# Reshaping a nanobody against NosL

The surface this nanobody covers on NosL, a copper-binding lipoprotein from Betaproteobacteria, is mostly loops with a short stretch of helix, and it mixes hydrophobic side chains with acidic ones. All structures and binding outcomes here are model predictions, not laboratory measurements.

Target: MRRLRLALALATVLLAAACGSGSGPEAPPPPPQAVTAESVGHYCGMTLNEHNGPKGQLFLTGRAAPVWFSSIKQVFAYTLLPEEPKTISAIYVNDMSTAGPDGAPDPAAWIDARQAVYVIEGRFIGGMGAEDAMPFSQRADAESFAQTHGGRVVSFADVPEAYVFAQ

Starting nanobody: QVQLQESGGGLVQAGGSLRLSCAASGTTFSILYMGWYRQAPGKEREFVATILGNGRTDYADSVKGRFTISRDNAKNTVYLQMNSLKPEDTAVYYCAVLANSPDLSLYWGQGTQVTVSS

In silico complex, binder last:
């Protein structure tokens, strides 16, 4: 009977949820959240909807609300500055591999910042009115972007501190 | 375009005190926070202290209780009061300013030498 099978599936899901929400003893990282009118950039102090280009969000361990960033360089700056908290559970950036004909990324497309590749040192202007690091889920898309706009493709770990803080 | 002018370095005996100053100026910027870093011979540049616009401070463990950071917002000036100085505090001290100009940038002073004799 279809209704009885759905009831068993629901009970199985409830038992799995009751046993925990992640693998092992640690909780899974929080999922990315949608940008809202209350999403204010940590460094710029303005709403994210006032800025063009890819955004960032970062979760501190034990905090439900993310820290928001209006540019990708600001995400890196947060991770590099010694005065910022270091207990980070997740970092997400908009995926420029989702950019449509208008060149804007899907605002709902978030990727793990540490798994993305970045076009840096190019000629393109980001959301803060300055050159910014452009994150991609697909290396081929990043390389195509660099051919058009200049710059070079690097991993998260290879983004230089000098680049992040230079104008 | 932020310009930083440091002053107050010099030679001092161990146990002595110095007060460093750094004034920020320029045509277009907003300051998020100001701070001090230092670089000893043969070592990497290391964090010393910061002060945010709201007055919150943070210090490296090696200077807590001996150094005090403060700022004068009207003058865009940051100060580092260094007490109970030790020979291991010998370094070039750099003023650092994190500012939007137009995106986030970290600006550096040219540095001021602090030498603590034993």
């Amino acid at each position: 009977m279809r209704r009885l099978r759905l009831a068993l599936a629901l009970a199985t899901v409830l038992l799995a949820a009751a046993c925990g929400s992640g693998s092992g003893p640690e909780a899974p990282p929080p999922p990315p959240q949608a940008v809202t009118a209350e999403s204010v950039g940590h460094y710029c102090g303005m709403t994210l909807n006032e800025h063009n280009g890819p955004k960032g969000q970062l979760f501190l361990t034990g905090r439900a609300a993310p820290v928001w960033f209006s540019s990708i360089k600001q995400v890196f700056a947060y991770t590099l500055l010694p005065e910022e908290p270091k207990t980070i559970s997740a970092i997400y950036v908009n995926d420029m591999s989702t950019a449509g004909p208008d060149g804007a990324p899907d605002p709902a497309a978030w990727i793990d910042a540490r798994q993305a590749v970045y076009v840096i040192e190019g000629r393109f202007i980001g959301g803060m009115g300055a050159e910014d690091a452009m994150p991609f889920s697909q290396r081929a898309d990043a390389e195509s972007f660099a051919q058009t706009h200049g710059g070079r493709v690097v991993s998260f770990a290879d983004v230089p501190e000098a680049y992040v803080f230079a104008q | 375009q932020v310009q930083l002018q440091e002053s107050g370095g010099g030679l001092v005996q161990a146990g002595g005190s110095l007060r460093l100053s750094c004034a920020a100026s320029g045509t277009t910027f907003s300051i998020l926070y100001m701070g001090w870093y230092r670089q000893a011979p043969g070592k990497e540049r290391e964090f010393v202290a910061t002060i945010l616009g709201n007055g919150r401070t943070d210090y490296a463990d090696s200077v807590k209780g001996r150094f005090t950071i403060s700022r004068d917002n009207a003058k865009n000036t940051v100060y580092l009061q260094m007490n109970s100085l030790k020979p291991e505090d010998t370094a070039v001290y750099y003023c650092a300013v994190l500012a939007n100009s137009p995106d986030l940038s970290l600006y550096w002073g040219q540095g001021t030498q602090v030498t603590v004799s034993s």

Residues are numbered sequentially along each chain, not by an antibody scheme. Initially, binder L32, L98 and L104 meet target Y43, while binder L98 and L106 touch target F165. Binder Y33, Y37, F47, T50 and D58 cover the target's L81–E83 loop. Each step modifies the reference, the best design so far, and every swap is in the binder.

## Step 1: D58N/L98E

Next to the reference, the D58N/L98E variant is predicted to bind far worse. No reliable pose emerges. D58N removes a CDR2 charge beside target E83, but L98E puts one where a CDR3 leucine met target Y43 and F165. Burying a carboxylate against aromatic rings is the likelier cost.

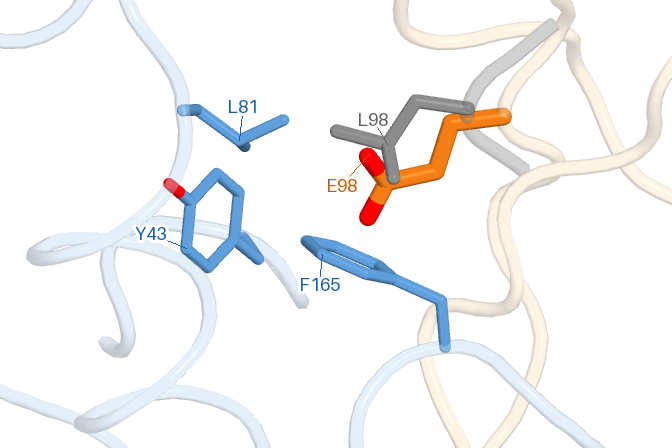
L98E on the earlier pose near Y43, L81 and F165, with the old side chain gray, the new one orange and target residues blue. The close-ups each come from a single predicted structure, whose polar contacts are dashed; the text follows the consensus of the predictions, so the two can differ.

## Step 2: S101D/L106F

Effect of S101D/L106F on predicted engagement: greatly reduced. The model cannot place the binder confidently. In CDR3, S101 had no stable contact, while L106 rested against target F165. Either added charge near an acidic surface or the rigid ring could be responsible.

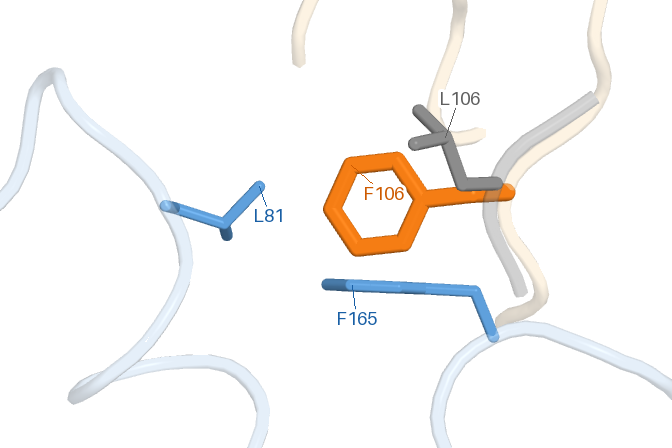
L106F on the earlier pose, beside target L81 and F165.

## Step 3: P102R/S105A

The binder receives P102R/S105A, and predicted binding declines steeply. Docking becomes uncertain. P102 only grazed target M128–A130, and S105 target F165–Q167, so losing proline's constraint on CDR3 may matter more than losing contacts.

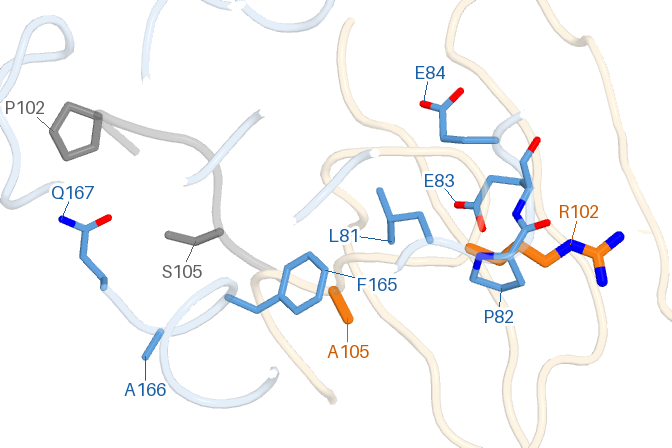
P102R/S105A on the earlier pose, with target L81–E84 and F165–Q167.

## Step 4: M34A/S101V

The M34A/S101V variant is predicted to bind far worse than the reference. It has no dependable pose, and contacts do not explain why, since neither original residue held the target. Position 34, in CDR1, usually faces a nanobody's core, where alanine could leave a cavity.

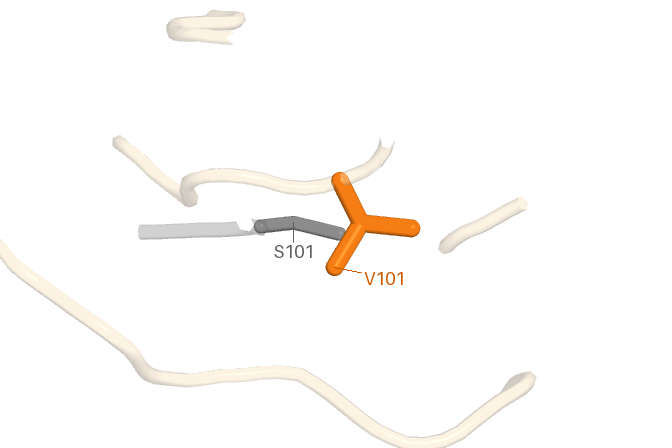
S101V, with no target residue close enough to draw.

## Step 5: D58N/S101Y

Effect of D58N/S101Y on predicted engagement: improved, giving a new reference. D58 lay against target E83, acid beside acid, whereas neutral N58 hydrogen-bonds to that residue's backbone. Y101 makes no lasting contact, but binder L104 gains a backbone hydrogen bond with target A166. Charge relief is plausible, though neither swap is tested alone.

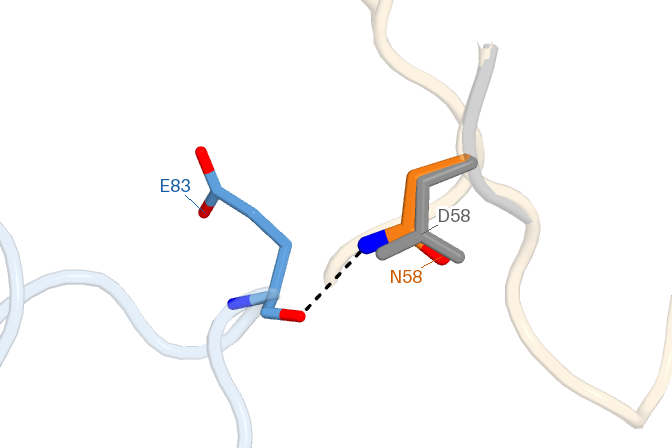
D58N beside target E83, with the old binder laid onto the new pose.

## Step 6: L98I/Y107G

With L98I/Y107G, the predicted outcome is a large decline. The binder finds no convincing placement. Isoleucine branches nearer the backbone than leucine and may fit target Y43 and F165 poorly. Y107 only brushed target Q167, but glycine there could loosen CDR3.

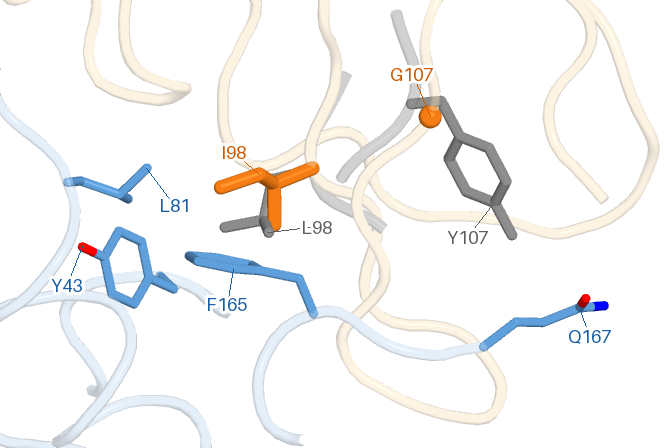
L98I/Y107G with target Y43, L81, F165 and Q167.

## Step 7: L32I/L106F

Against the reference, L32I/L106F is predicted to bind far worse. The pose is unresolved. L32, in CDR1, met target Y43 and C44, and L106 met F165. Both swaps stay hydrophobic, suggesting that shape matters. L106F has now accompanied two steep declines, although never alone.

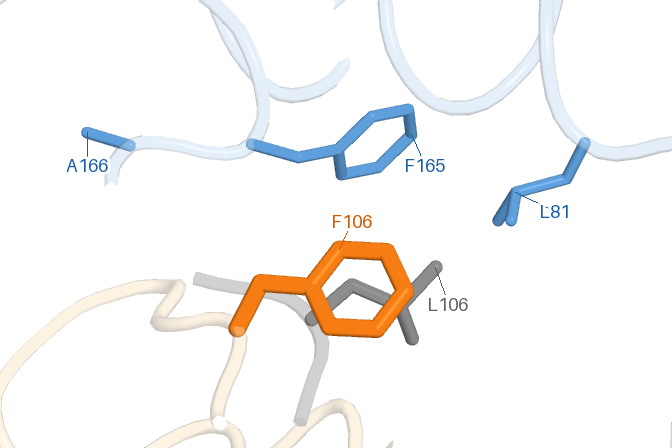
L106F near target L81, F165 and A166.

## Step 8: L106V/Y107H

Effect of L106V/Y107H on predicted engagement: sharply reduced. No trustworthy complex forms. Valine may fall short of target F165, which leucine reached, while histidine replaces a tyrosine that scarcely met target Q167.

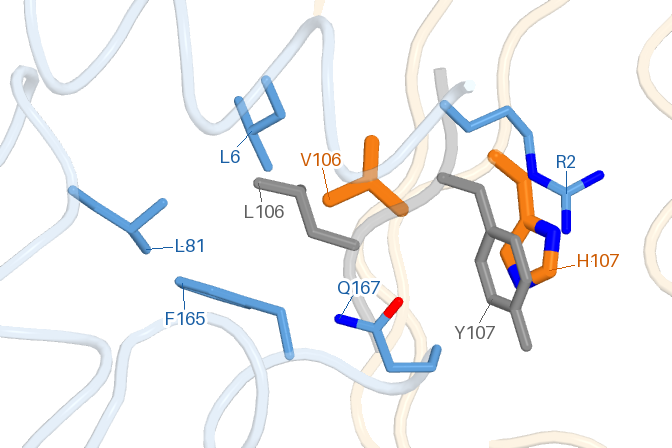
L106V/Y107H with target residues including L81, F165 and Q167.

## Step 9: Y33L/A99V

The swaps Y33L/A99V bring a large predicted improvement and are carried forward. In CDR1, Y33 contacted target Y43 and L81 and hydrogen-bonded to E83; L33 only skims them. Position 99, in CDR3, has no consistent contact before or after.

The gains appear elsewhere. Binder L52 meets target H42, binder Y101 meets target G129, and binder P102 forms a backbone hydrogen bond with target E131, although binder L98 loses target Y43. A smaller residue at 33, or valine bracing CDR3, may let the loops settle more closely.

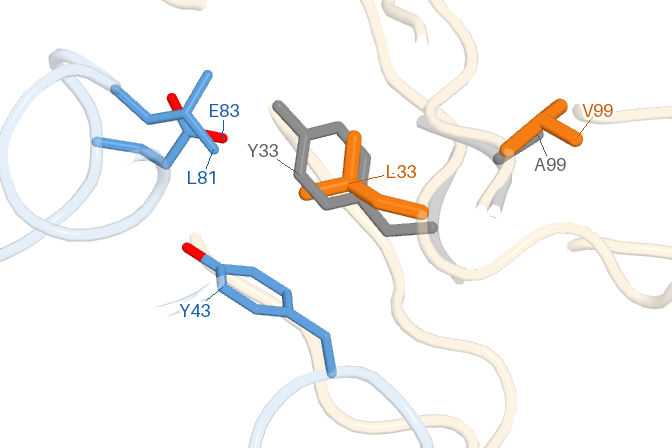
Y33L/A99V with target Y43, L81 and E83.

## Step 10: N58R/S105I

Next to the reference, N58R/S105I is predicted to bind worse. R58 keeps the backbone bond to target E83, reaches P85 and forms a salt bridge with E84, while binder D103 pairs with target K73. However, I105 only rests against target A166, whose backbone S105 had come to hydrogen-bond. The binder also loses its P102 bond to target E131 and its L32 and L104 contacts with target C44 and Q74. The salt bridges apparently do not compensate.

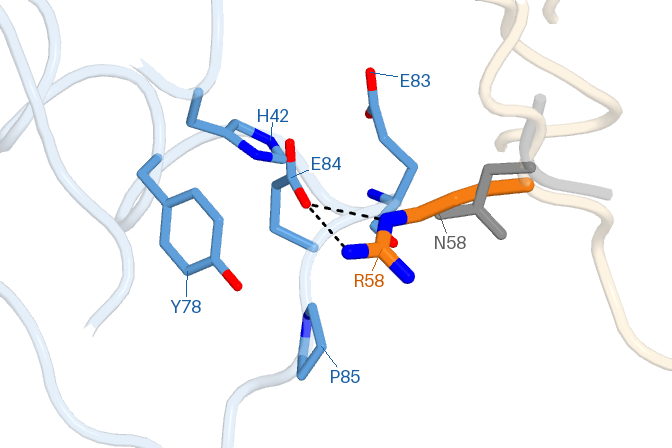
N58R with target H42, Y78 and E83–P85.

## Step 11: L32F/S105P

Effect of L32F/S105P on predicted engagement: greatly reduced. The binder adopts a different pose. F32 retains target Y43 but loses C44, and P105, which cannot donate a hydrogen bond, leaves target A166. A bulky ring or a kinked CDR3 could drive the shift.

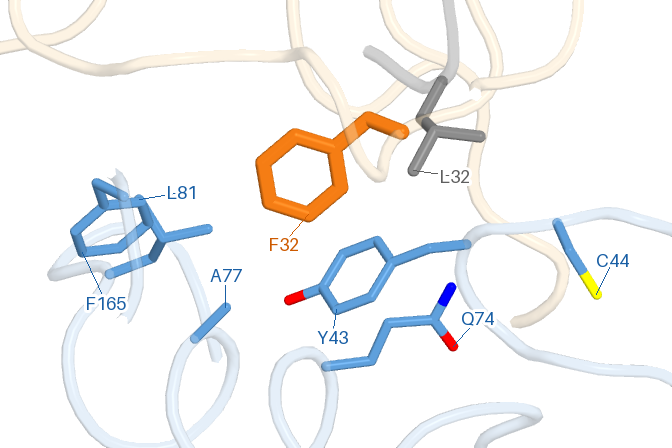
L32F among target residues including Y43, C44 and Q74.

## Step 12: D103E/L106W

The binder receives D103E/L106W, and predicted binding declines. In CDR3, E103 preserves the like charge near target E131. W106 touches target L81 as well as F165, but loses the backbone bond L106 made to Q167. Binder L32, L33 and L104 gain contacts, yet binder Y37, T50 and N58 release target P82 and E83, perhaps levered away by the large ring.

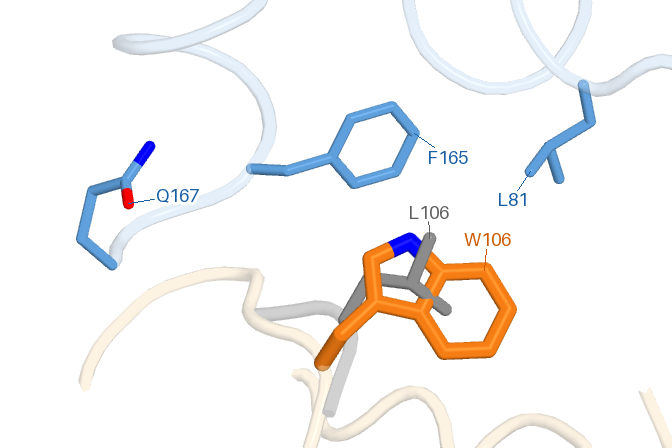
L106W with target L81, F165 and Q167.

## Step 13: R56K/D103S

The R56K/D103S variant is predicted to bind better and becomes the reference. Position 56, in CDR2, stays positive and in marginal contact with target H42. D103 touched target A166 but sat near negative E131, to which S103 now hydrogen-bonds. Trading repulsion for a bond is the likelier explanation, though the swaps are not separated.

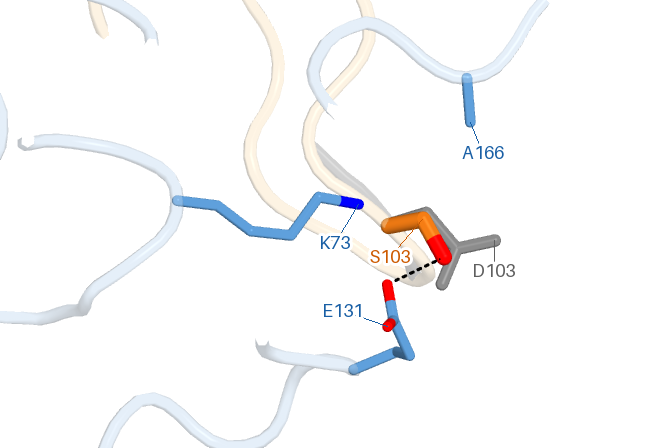
D103S with target K73, E131 and A166.

## Step 14: L32F/N100L

Effect of L32F/N100L on predicted engagement: sharply reduced. The model settles on no clear pose. Phenylalanine again replaces the leucine against target Y43 and C44, and L100, in CDR3, cannot reproduce the side-chain hydrogen bonding of N100, which was bonded to target Q74. Either could hurt.

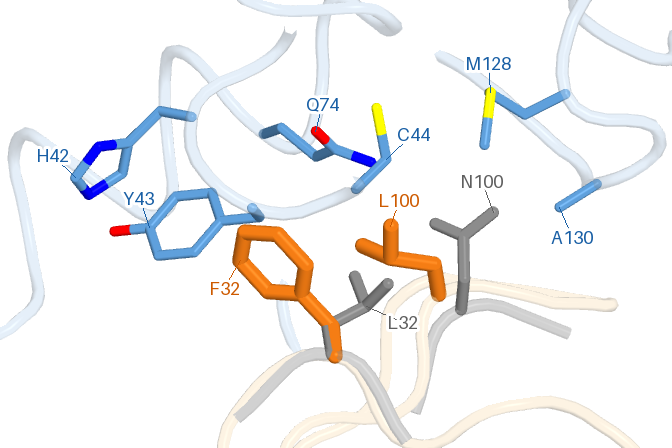
L32F/N100L on the earlier pose, with target residues including Y43, C44 and Q74.

## Step 15: K56T/L98S

With K56T/L98S, the predicted outcome is a steep decline. The placement is unreliable. K56 hardly reached target H42, whereas L98 was again contacting both Y43 and F165. Small, polar serine probably leaves those rings uncovered.

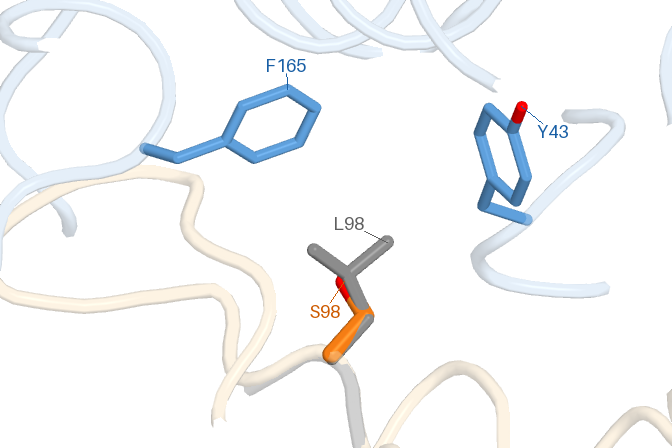
L98S on the earlier pose, beside target Y43 and F165.

## Step 16: S103K/S105T

The S103K/S105T variant is predicted to bind about as well as the reference, which is kept. K103 touches target A166 instead of bonding to E131, T105 loses serine's bond to A166, and binder L104 leaves target Q74. Neither serine's bond therefore seems essential, and the contacts do not show what offsets the losses.

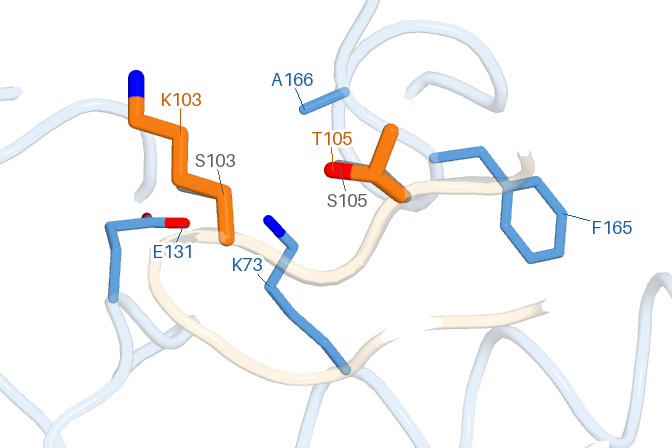
S103K/S105T with target K73, E131, F165 and A166.

## Step 17: K56E/S105W

Effect of K56E/S105W on predicted engagement: greatly reduced. E56 still only grazes target H42 but adds negative charge toward an acidic surface. W105 lies against target A166 and Q167 without serine's hydrogen bond, while binder S103 gains one to target K73. Charge, bulk or both may be responsible.

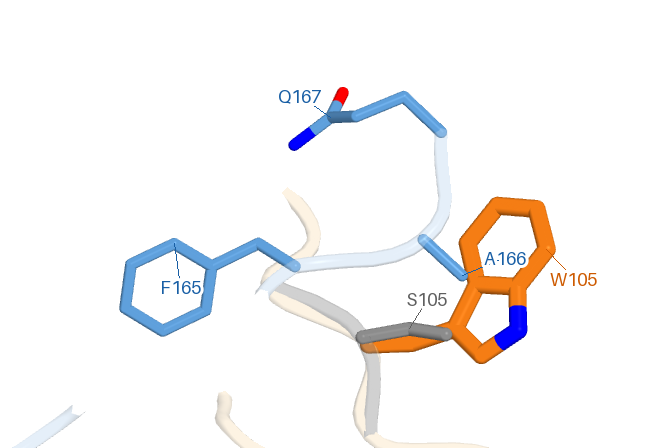
S105W with target F165, A166 and Q167.

## The resulting design

The best design, from step 13, carries Y33L/R56K/D58N/A99V/S101Y/D103S. It has a confidently modelled interface and is predicted to bind far better than the start.

Final nanobody: QVQLQESGGGLVQAGGSLRLSCAASGTTFSILLMGWYRQAPGKEREFVATILGNGKTNYADSVKGRFTISRDNAKNTVYLQMNSLKPEDTAVYYCAVLVNYPSLSLYWGQGTQVTVSS

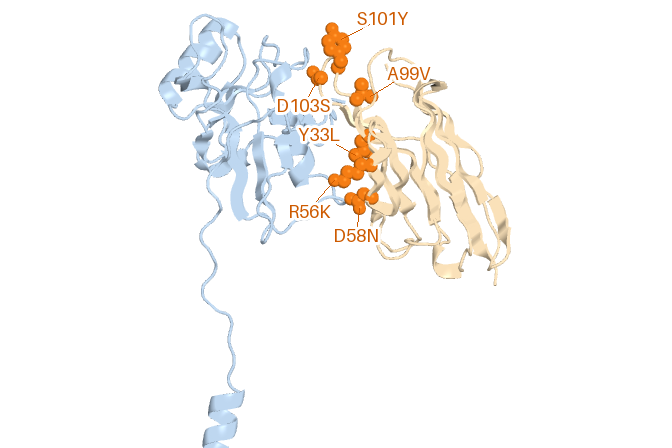
The final complex, with the target pale blue, the binder pale orange and side chains differing from the start as orange spheres.

## What NosL wants from a binder

The predictions favor leucines around the target's aromatic residues: binder L32, L33, L52 and L98 at Y43, and L98 and L106 at F165. Every variant replacing L32, L98 or L106 fares worse, even with another hydrophobic residue, although each includes a second swap.

Near the target's acids, the predictions favor uncharged hydrogen-bonding groups: binder N58 and Y37 at E83, supported by F47 and T50, and S103 at E131, where lysine also appears tolerated. CDR3 completes the interface with N100 bonded to target Q74, Y101 against G129, L104 against K73 and Q74, and backbone bonds from P102 and L104 to target E131 and A166. Position 105 appears to suit a small hydroxyl side chain.

The predictions argue against acids at binder positions 58, 98 and 103, aromatic rings at 32 and 106, and bulk or proline at 105. They also caution against choosing swaps for their own contacts alone, since the largest predicted gain comes from a pair that itself makes little contact with the target.